Shaping a nanobody against the protein component of ribonuclease P

A histidine lies among leucine and isoleucine side chains on the β-sheet of the ribonuclease P protein component from Mycoplasmatota, a polar ring in otherwise greasy surroundings. This sheet, a neighbouring helix rich in basic residues and several loops form the target site for a nanobody. All structures and binding effects described here are computed rather than measured, and they may be mistaken.

Target sequence: MKKKFRLTERKVFASITKSKKKVFSQKYLIHFQENSLPHIRIAIITNKVNFKSAVVRNKIKRQVRTFFDCIQNKNHSLDLLLIINTAFLTGQYDANKKDFLNLINKVINFNKFKKGN

Starting nanobody sequence: QVQLVESGGGLVQPGGSLRLSCAASRSLSSFYLVGWYRQAPGKERESVASHLVGFSPDYADSVKGRFTISRDNAKNTVYLQMNSLKPEDTAVYYCTTRSFRTGDRSWGQGTQVTVSS

Predicted complex (target, then binder):
């Protein structure tokens, strides 16, 4: 995952968590908002309380970055805050990937019906 | 539903300190965000402090360096330490959380803080 796709700005995290725009599954929660960039940015959040091992947290982040690289079109002006839930640990790699990509599609298409195209 | 009960409010002189407590009906590990909002008479509710798991706490500019959010997971309690209190800090203070599972926000009923000479 290229550095330009990494969301690291603290003020953006605070702004996203005020947003009502969210999608979720048993494995993931995505809060999101529009940005002014020509591409997606993503922050991947693992909870130290629920994922006590640093090795496990880093493995999760590496896998999710691989899933992000599988997104076909990243040219959407969206900032994503992705929260990893413990159900991720019991999932197979391909199931975790499919769930992630399905949620990304829901985010990308979230406003499709509101514009009335 | 999650119940949040605030305590520790009261009347204090300018320059004084108070510690607010927020007891949660569920483990704090159920929340990816804990925080404090306040509402002064005739004003909208505003964010004061928020703690996104995996990151340092975020504060409103008006309280930076004076207020500290913290948590005790064993007691299922979130705290707001308020130092160097000013009359402008007079408000009802609300504890808030967002759940890992759905991202749903919960609110306490609030505790009054009055800073007056």
């Amino acid at each position: 995952m290229k550095k330009k796709f990494r969301l690291t700005e603290r003020k953006v995290f605070a702004s996203i968590t005020k947003s009502k725009k969210k999608v979720f599954s048993q494995k993931y929660l995505i809060h999101f908002q529009e940005n002014s960039l020509p591409h997606i940015r993503i922050a991947i959040i693992t909870n130290k309380v629920n994922f006590k091992s640093a090795v496990v947290r880093n493995k999760i982040k590496r896998q999710v970055r691989t899933f992000f690289d599988c997104i076909q079109n990243k040219n959407h002006s969206l900032d994503l805050l992705l929260i990893i839930n413990t159900a991720f640990l019991t999932g197979q790699y391909d199931a975790n990937k499919k769930d992630f990509l399905n949620l990304i599609n829901k985010v990308i298409n979230f406003n499709k019906f509101k514009k009335g195209n | 539903q999650v119940q949040l009960v605030e305590s520790g409010g009261g009347l204090v002189q300018p320059g004084g300190s108070l510690r607010l407590s927020c007891a949660a009906s569920r483990s704090l590990s159920s929340f990816y965000l804990v925080g404090w909002y306040r509402q002064a008479p005739g004003k909208e509710r505003e964010s004061v402090a928020s703690h996104l798991v995996g990151f340092s706490p975020d504060y409103a500019d008006s309280v930076k360096g004076r207020f500290t959010i913290s948590r005790d997971n064993a007691k299922n309690t979130v705290y707001l330490q308020m130092n160097s209190l000013k009359p402008e800090d007079t408000a009802v203070y609300y504890c808030t959380t967002r759940s890992f599972r759905t991202g749903d926000r919960s609110w306490g009923q609030g505790t009054q803080v009055t800073v007056s000479s």

Residues are numbered sequentially along each chain, not by an antibody scheme. In the starting model, the binder's CDR1 loop meets the target's sheet around His31, CDR2 lies against target Phe13 and Ile45, and CDR3 makes polar contacts between target Thr17 and Lys22. Each design is made from, and compared with, the best sequence so far, called the template. Mutations always refer to the binder.

The first design carries Tyr32→Asn in CDR1, and the predicted effect is strongly negative. In the template, the tyrosine rests against target Leu29, His31 and Ile83 and hydrogen-bonds to His31. With asparagine, the nanobody cannot be placed reliably. Its amide can form hydrogen bonds but probably lacks the reach and nonpolar surface of the ring.

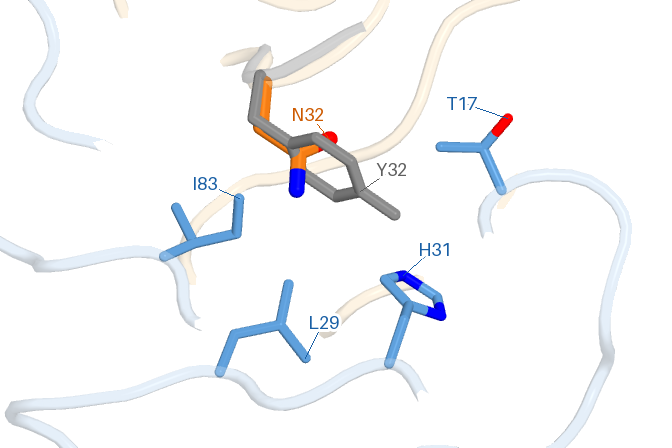
Tyr32→Asn is overlaid on the template's pose near target Thr17, Leu29, His31 and Ile83, with the old side chain gray, the new one orange and target residues blue. Throughout, dashed lines are the polar contacts of just the one model drawn; the text follows the consensus of the predictions, so the two can differ.

Leu52→Ile + Phe55→Lys, both in CDR2, has a positive predicted effect. Binder Leu52 touches target Phe13 and Leu81, whereas isoleucine touches Phe13 and Thr17. The lysine retains the phenylalanine's contacts with target Phe13 and Ile45, presumably through its hydrocarbon stem, and binder Asp58 gains a contact with target Arg10. The loop may fit the helix better, although neither mutation can be credited alone. Both enter the template.

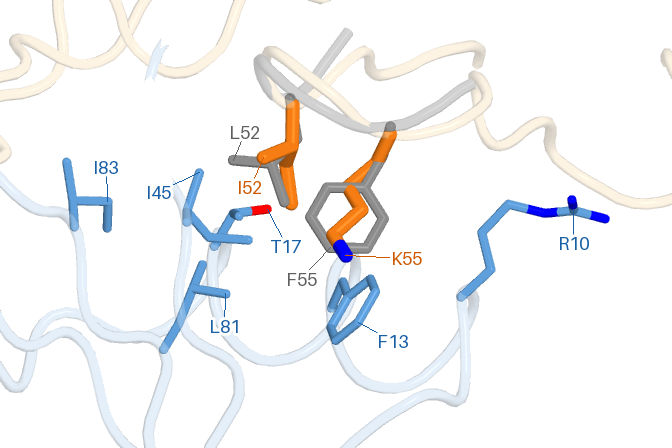
Leu52→Ile + Phe55→Lys is shown with target Arg10, Phe13, Thr17, Ile45 and Leu81.

For Tyr32→Phe, the predicted effect is large and negative. The tyrosine in this template contacts target Thr17 as well as Leu29, His31 and Ile83, while the variant has no dependable binding mode. Phenylalanine preserves the ring and removes only the hydroxyl, which suggests that the hydrogen bond to target His31 matters in addition to the packing.

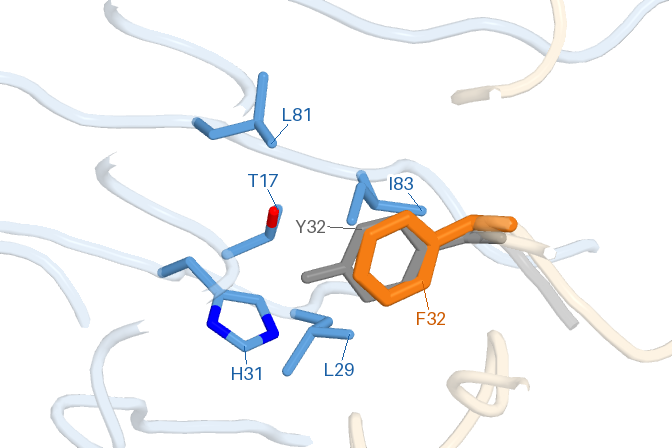
Tyr32→Phe is shown among target Thr17, Leu29, His31, Leu81 and Ile83.

Tyr32→Ile gives a strongly negative predicted effect, and the position of the nanobody becomes uncertain. Isoleucine is chemically compatible with target Leu29 and Ile83, but it offers neither a flat ring nor a polar tip for His31. Hydrophobicity alone appears insufficient.

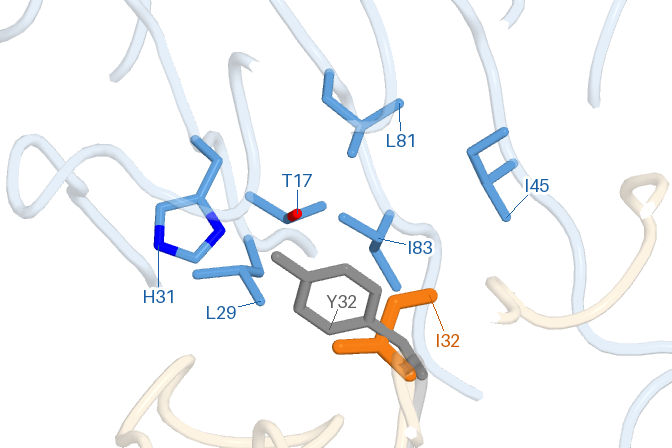
Tyr32→Ile is superimposed on the template's pose beside target Leu29, His31, Ile45, Leu81 and Ile83.

The next design combines Tyr32→Val + Tyr59→Gly, with a sharply negative predicted effect. Valine is probably too short to replace the ring on the target's sheet. Binder Tyr59, in CDR2, has a backbone hydrogen bond with target Lys11; glycine could keep such a bond in principle, but may loosen the chain. No trustworthy complex emerges, and the contributions of the two mutations cannot be separated.

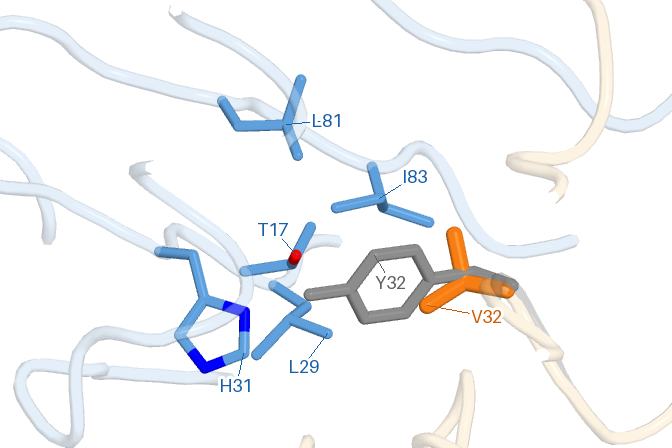
Tyr32→Val is laid over the template's pose with target Thr17, Leu29, His31, Leu81 and Ile83.

With Tyr32→Ala, the predicted effect is again strongly negative. A methyl group is unlikely to cover target Leu29 and Ile83 and cannot hydrogen-bond to His31, and the model finds no settled arrangement. Since alanine should fit without crowding, missing interactions are the likelier cause. The template keeps Tyr32.

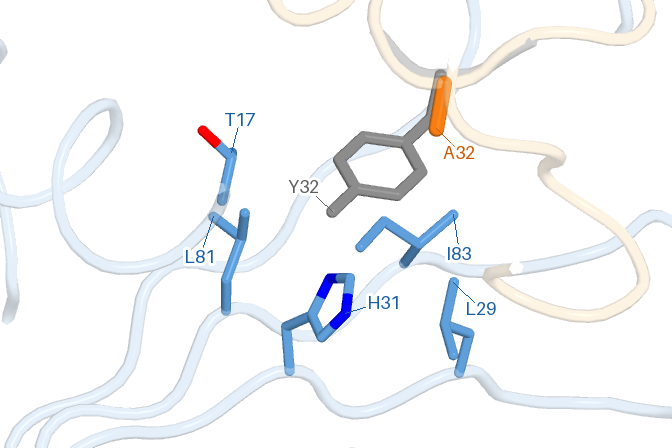
Tyr32→Ala appears in the template's pose near target Thr17, Leu29, His31, Leu81 and Ile83.

Arg101→Lys, in CDR3, is essentially neutral in the prediction. Either side chain only grazes target Phe24, Ser25, Leu29 and Asn85. Exchanging one long, positively charged residue for another at so loose a contact plausibly changes little, and the template retains arginine.

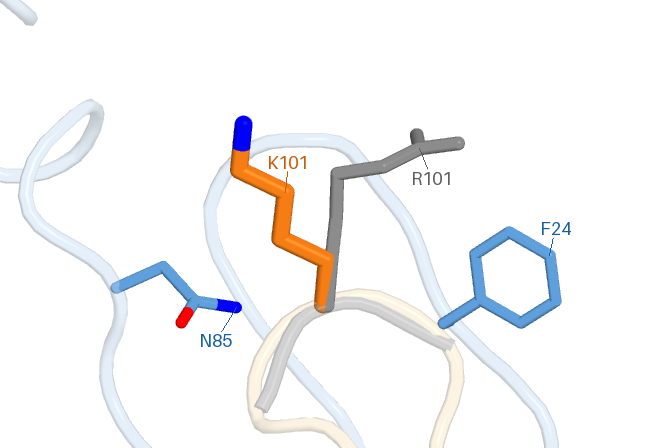
Arg101→Lys is shown beside target Phe24 and Asn85.

For Leu33→Phe, in CDR1, the predicted effect is positive. Both residues lie against Thr17 on the target's helix, and the broader aromatic ring may cover it more fully. Contacts also appear in CDR2, where binder Ser56 touches target Arg10 and binder Pro57 forms a backbone hydrogen bond with it, so part of the benefit could be indirect. Phe33 joins the template.

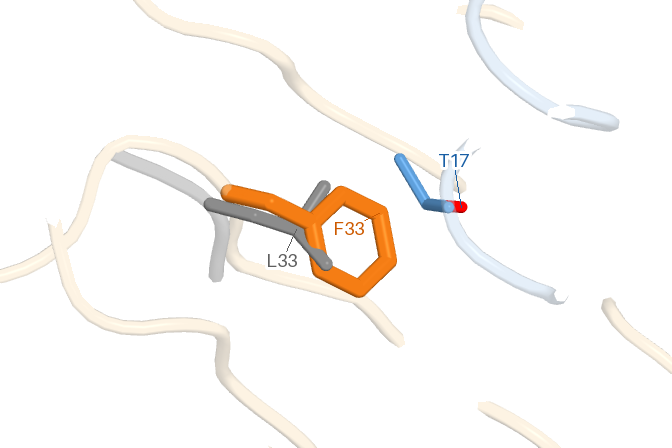
Leu33→Phe is shown against target Thr17.

Arg105→Pro, in CDR3, has a large negative predicted effect. The arginine hydrogen-bonds to the backbone of target Thr17, near the end of the helix, where carbonyl oxygens tend to be available to an outside donor. Proline makes no lasting contact with the target. It has no donor to offer, and its ring may also distort the base of the loop.

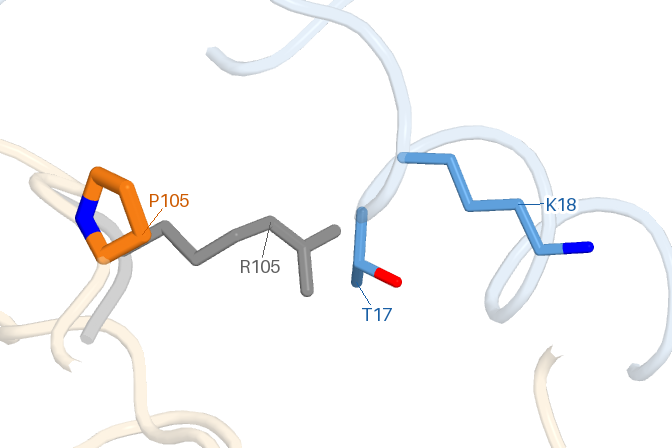
Arg105→Pro is shown with target Thr17 and Lys18.

The predicted effect of Phe100→Met, also in CDR3, is positive. Methionine preserves the packing against target Asn47 and Ile83, and a backbone hydrogen bond to target Asn85 appears. A slimmer, more flexible side chain may let the loop settle where this bond can form. The design improves even though binder Pro57 loses its bond to target Arg10 and binder Asp58 loses its packing and salt bridge with target Lys11. Met100 is carried forward.

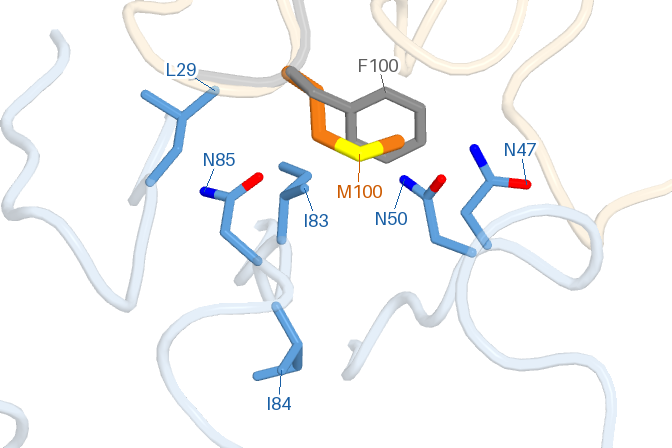
Phe100→Met is shown among target Leu29, Asn47, Asn50, Ile83 and Asn85.

Phe33→Thr produces a strongly negative predicted effect. The template's ring leans on target Thr17, whereas the threonine variant cannot be docked with confidence. Taken with the gain from leucine to phenylalanine, this suggests that the position needs a sizeable nonpolar surface, which a small, polar, β-branched residue does not supply.

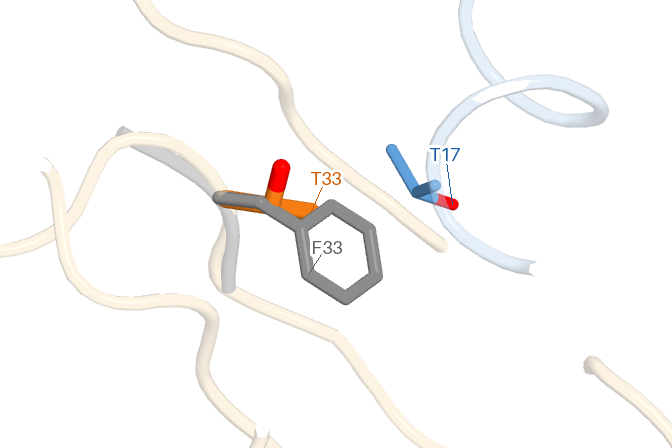
Phe33→Thr is overlaid on the template's pose next to target Thr17.

Asp58→Leu, in CDR2, leaves predicted binding about the same. Aspartate contacts target Arg10 and Ala14, while leucine contacts Arg10 and Lys11, and binder Tyr32 regains a contact with target Thr17. Packing along the stems of the basic residues may compensate for the lost charge attraction. The template keeps aspartate.

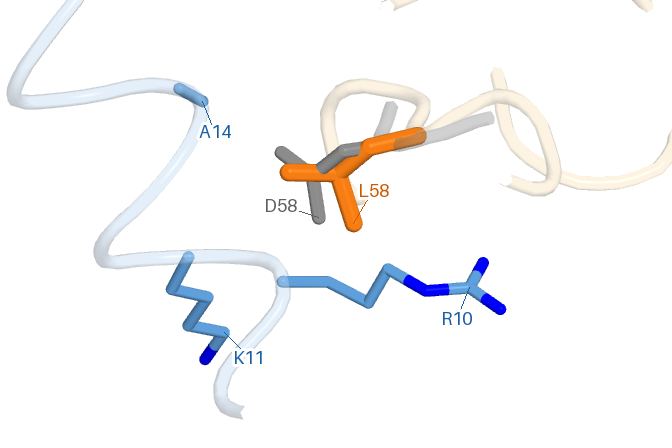
Asp58→Leu is shown with target Arg10, Lys11 and Ala14.

With Gly103→Arg, in CDR3, the predicted effect is heavily negative. The glycine only brushes target Lys22 and Leu29, yet the variant has no well-defined place on the target. A residue with little contact can still matter: there may be no room for a side chain, the loop may need glycine's backbone freedom, or the new charge may repel target Lys22.

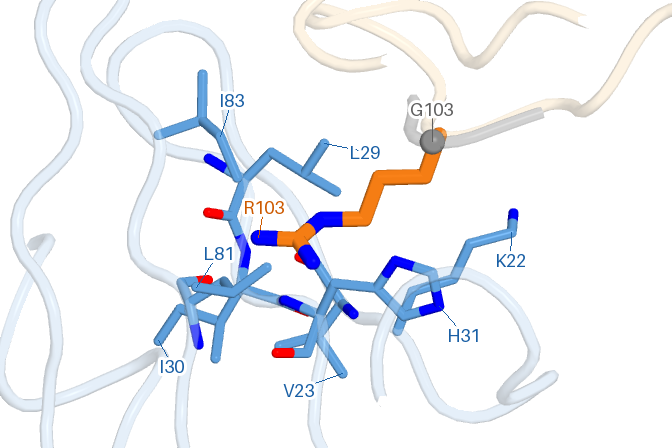
Gly103→Arg is superimposed on the template's pose among target Lys22, Leu29, His31, Leu81 and Ile83.

Met100→Arg has a strongly negative predicted effect. Methionine lies against target Asn47 and Ile83 and has the backbone bond to Asn85, but no reliable complex is obtained with arginine. Phenylalanine and methionine, both accommodated here, are nonpolar, so the likely difficulty is burying a charge beside target Ile83.

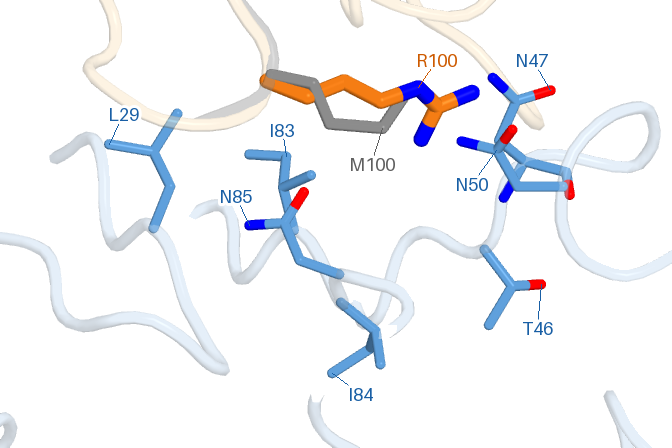
Met100→Arg is laid over the template's pose near target Leu29, Asn47, Ile83 and Asn85.

For the CDR1 pair Tyr32→Phe + Phe33→Ile, the predicted effect is large and negative. Here the modelled contacts can be compared directly. Binder Tyr32 touches target Leu29, Leu81 and Ile83 and hydrogen-bonds to His31; phenylalanine touches Leu29, His31 and Ile83 without that bond. Binder Ile33 still meets target Thr17, and binder Pro57 recovers its backbone bond to target Arg10. Given the earlier result for Tyr32→Phe alone, the missing hydroxyl could account for the loss, and the share due to isoleucine is unknown.

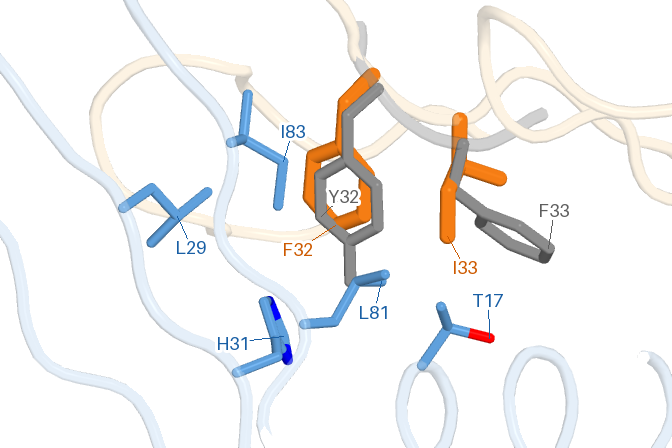
Tyr32→Phe + Phe33→Ile is shown with target Thr17, Leu29, His31, Leu81 and Ile83.

Ser50→Asp + Arg98→Phe alters CDR2 and CDR3, and its predicted effect is sharply negative. Binder Ser50 hardly reaches target Ala14, but binder Arg98 hydrogen-bonds to the backbone of target Thr17 and Ser19 and rests on His31. A phenyl ring cannot donate these bonds, which may be why the variant lacks a convincing bound position. The new aspartate could also contribute.

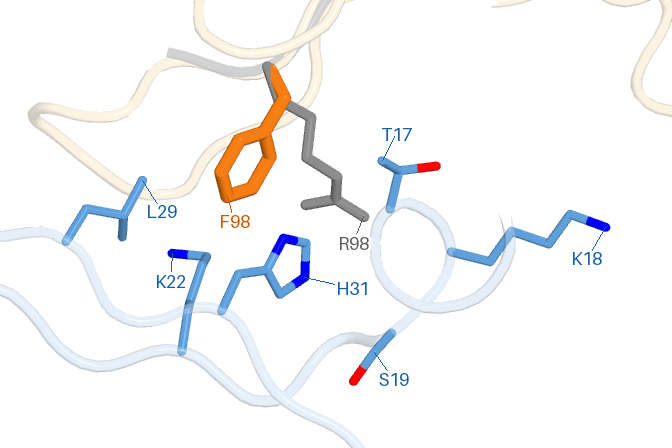
Arg98→Phe appears in the template's pose beside target Thr17, Ser19, Lys22 and His31.

Tyr32→His + Ile52→Thr gives a strongly negative predicted effect and leaves the complex unresolved. Histidine is aromatic and polar, but shorter than tyrosine, so it may fail to reach target His31. Threonine keeps the branching of isoleucine while offering less nonpolar surface to target Phe13 and Thr17. Either mutation, or both, could be responsible.

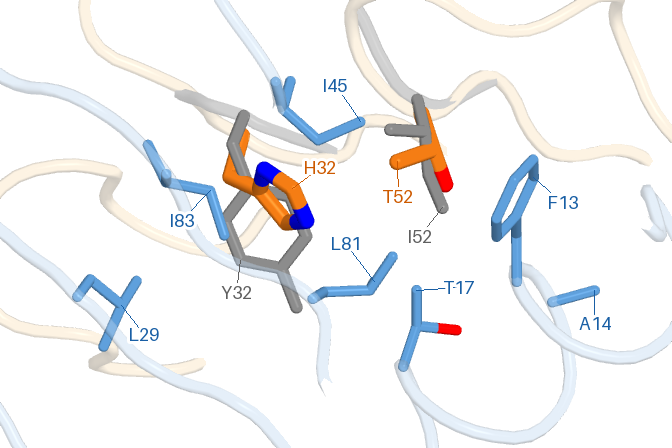
Tyr32→His + Ile52→Thr is overlaid on the template's pose with target Phe13, Thr17, Leu29, Leu81 and Ile83.

The predicted effect of Ser29→Asp, in CDR1, is roughly neutral. Both side chains touch Val49 in a target loop. Elsewhere, Asp61 in the binder's framework gains a salt bridge with target Lys11, while binder Met100 loses contact with target Ile83. These shifts may offset each other, and serine stays in the template.

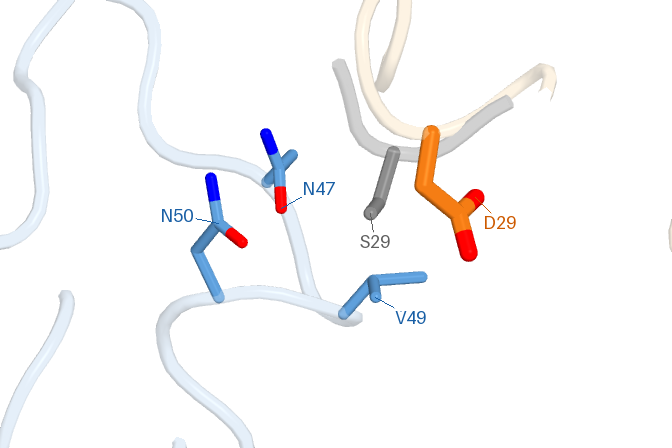
Ser29→Asp is shown near target Asn47, Val49 and Asn50.

Ser56→Asn, in CDR2, makes no appreciable difference to predicted binding. Serine only skims target Arg10, and the larger asparagine makes fuller contact with it. Extra contact with a flexible side chain is probably worth little here, and the mutation is not retained.

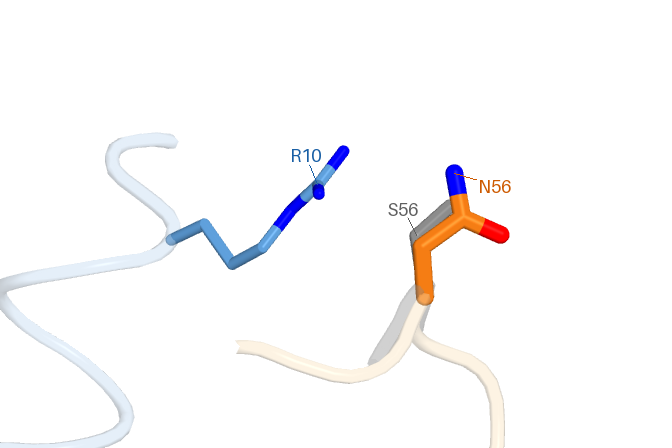
Ser56→Asn is shown beside target Arg10.

The best design overall carries Leu33→Phe + Leu52→Ile + Phe55→Lys + Phe100→Met. Its predicted binding is far better than that of the starting nanobody, and its interface is modelled with confidence.

Final sequence: QVQLVESGGGLVQPGGSLRLSCAASRSLSSFYFVGWYRQAPGKERESVASHIVGKSPDYADSVKGRFTISRDNAKNTVYLQMNSLKPEDTAVYYCTTRSMRTGDRSWGQGTQVTVSS

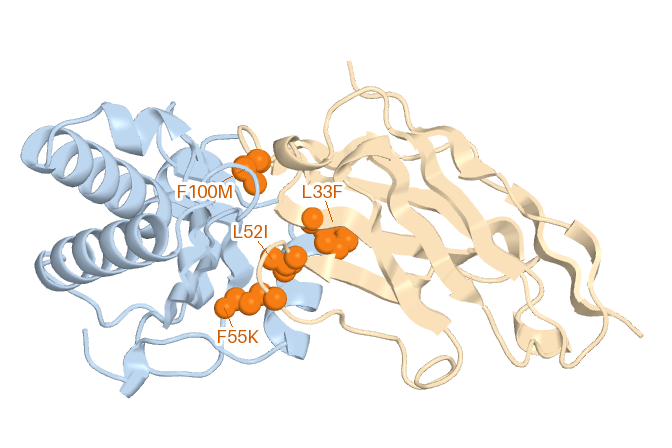
The whole final complex is shown with the target pale blue, the binder pale orange and the side chains that differ from the start as orange spheres.

Against this target, the predictions most clearly favor tyrosine at binder position 32, with its ring on target Leu29, Leu81 and Ile83 and a hydrogen bond to His31. Around it they favor nonpolar packing: a large side chain at binder position 33, preferably phenylalanine, over target Thr17, and methionine at binder position 100 beside target Asn47 and Ile83. Binder Ile52 and Lys55 are favored as a pair around target Phe13. The target backbone at Thr17 and Ser19 appears to want hydrogen-bond donors, supplied by binder Arg98 and Arg105, although only Arg105 is tested alone. Binder Thr102 and Asp104 engage target Lys22, and binder Val53 meets target Asn47, but their importance is untested.

The predictions tolerate the substitutions tried at binder positions 29, 56, 58 and 101 without rewarding them. They argue against removing either the ring or the hydroxyl of binder Tyr32, and against giving the binder a small polar residue at position 33, a positive charge at 100, a bulky basic side chain in place of Gly103, or proline in place of Arg105.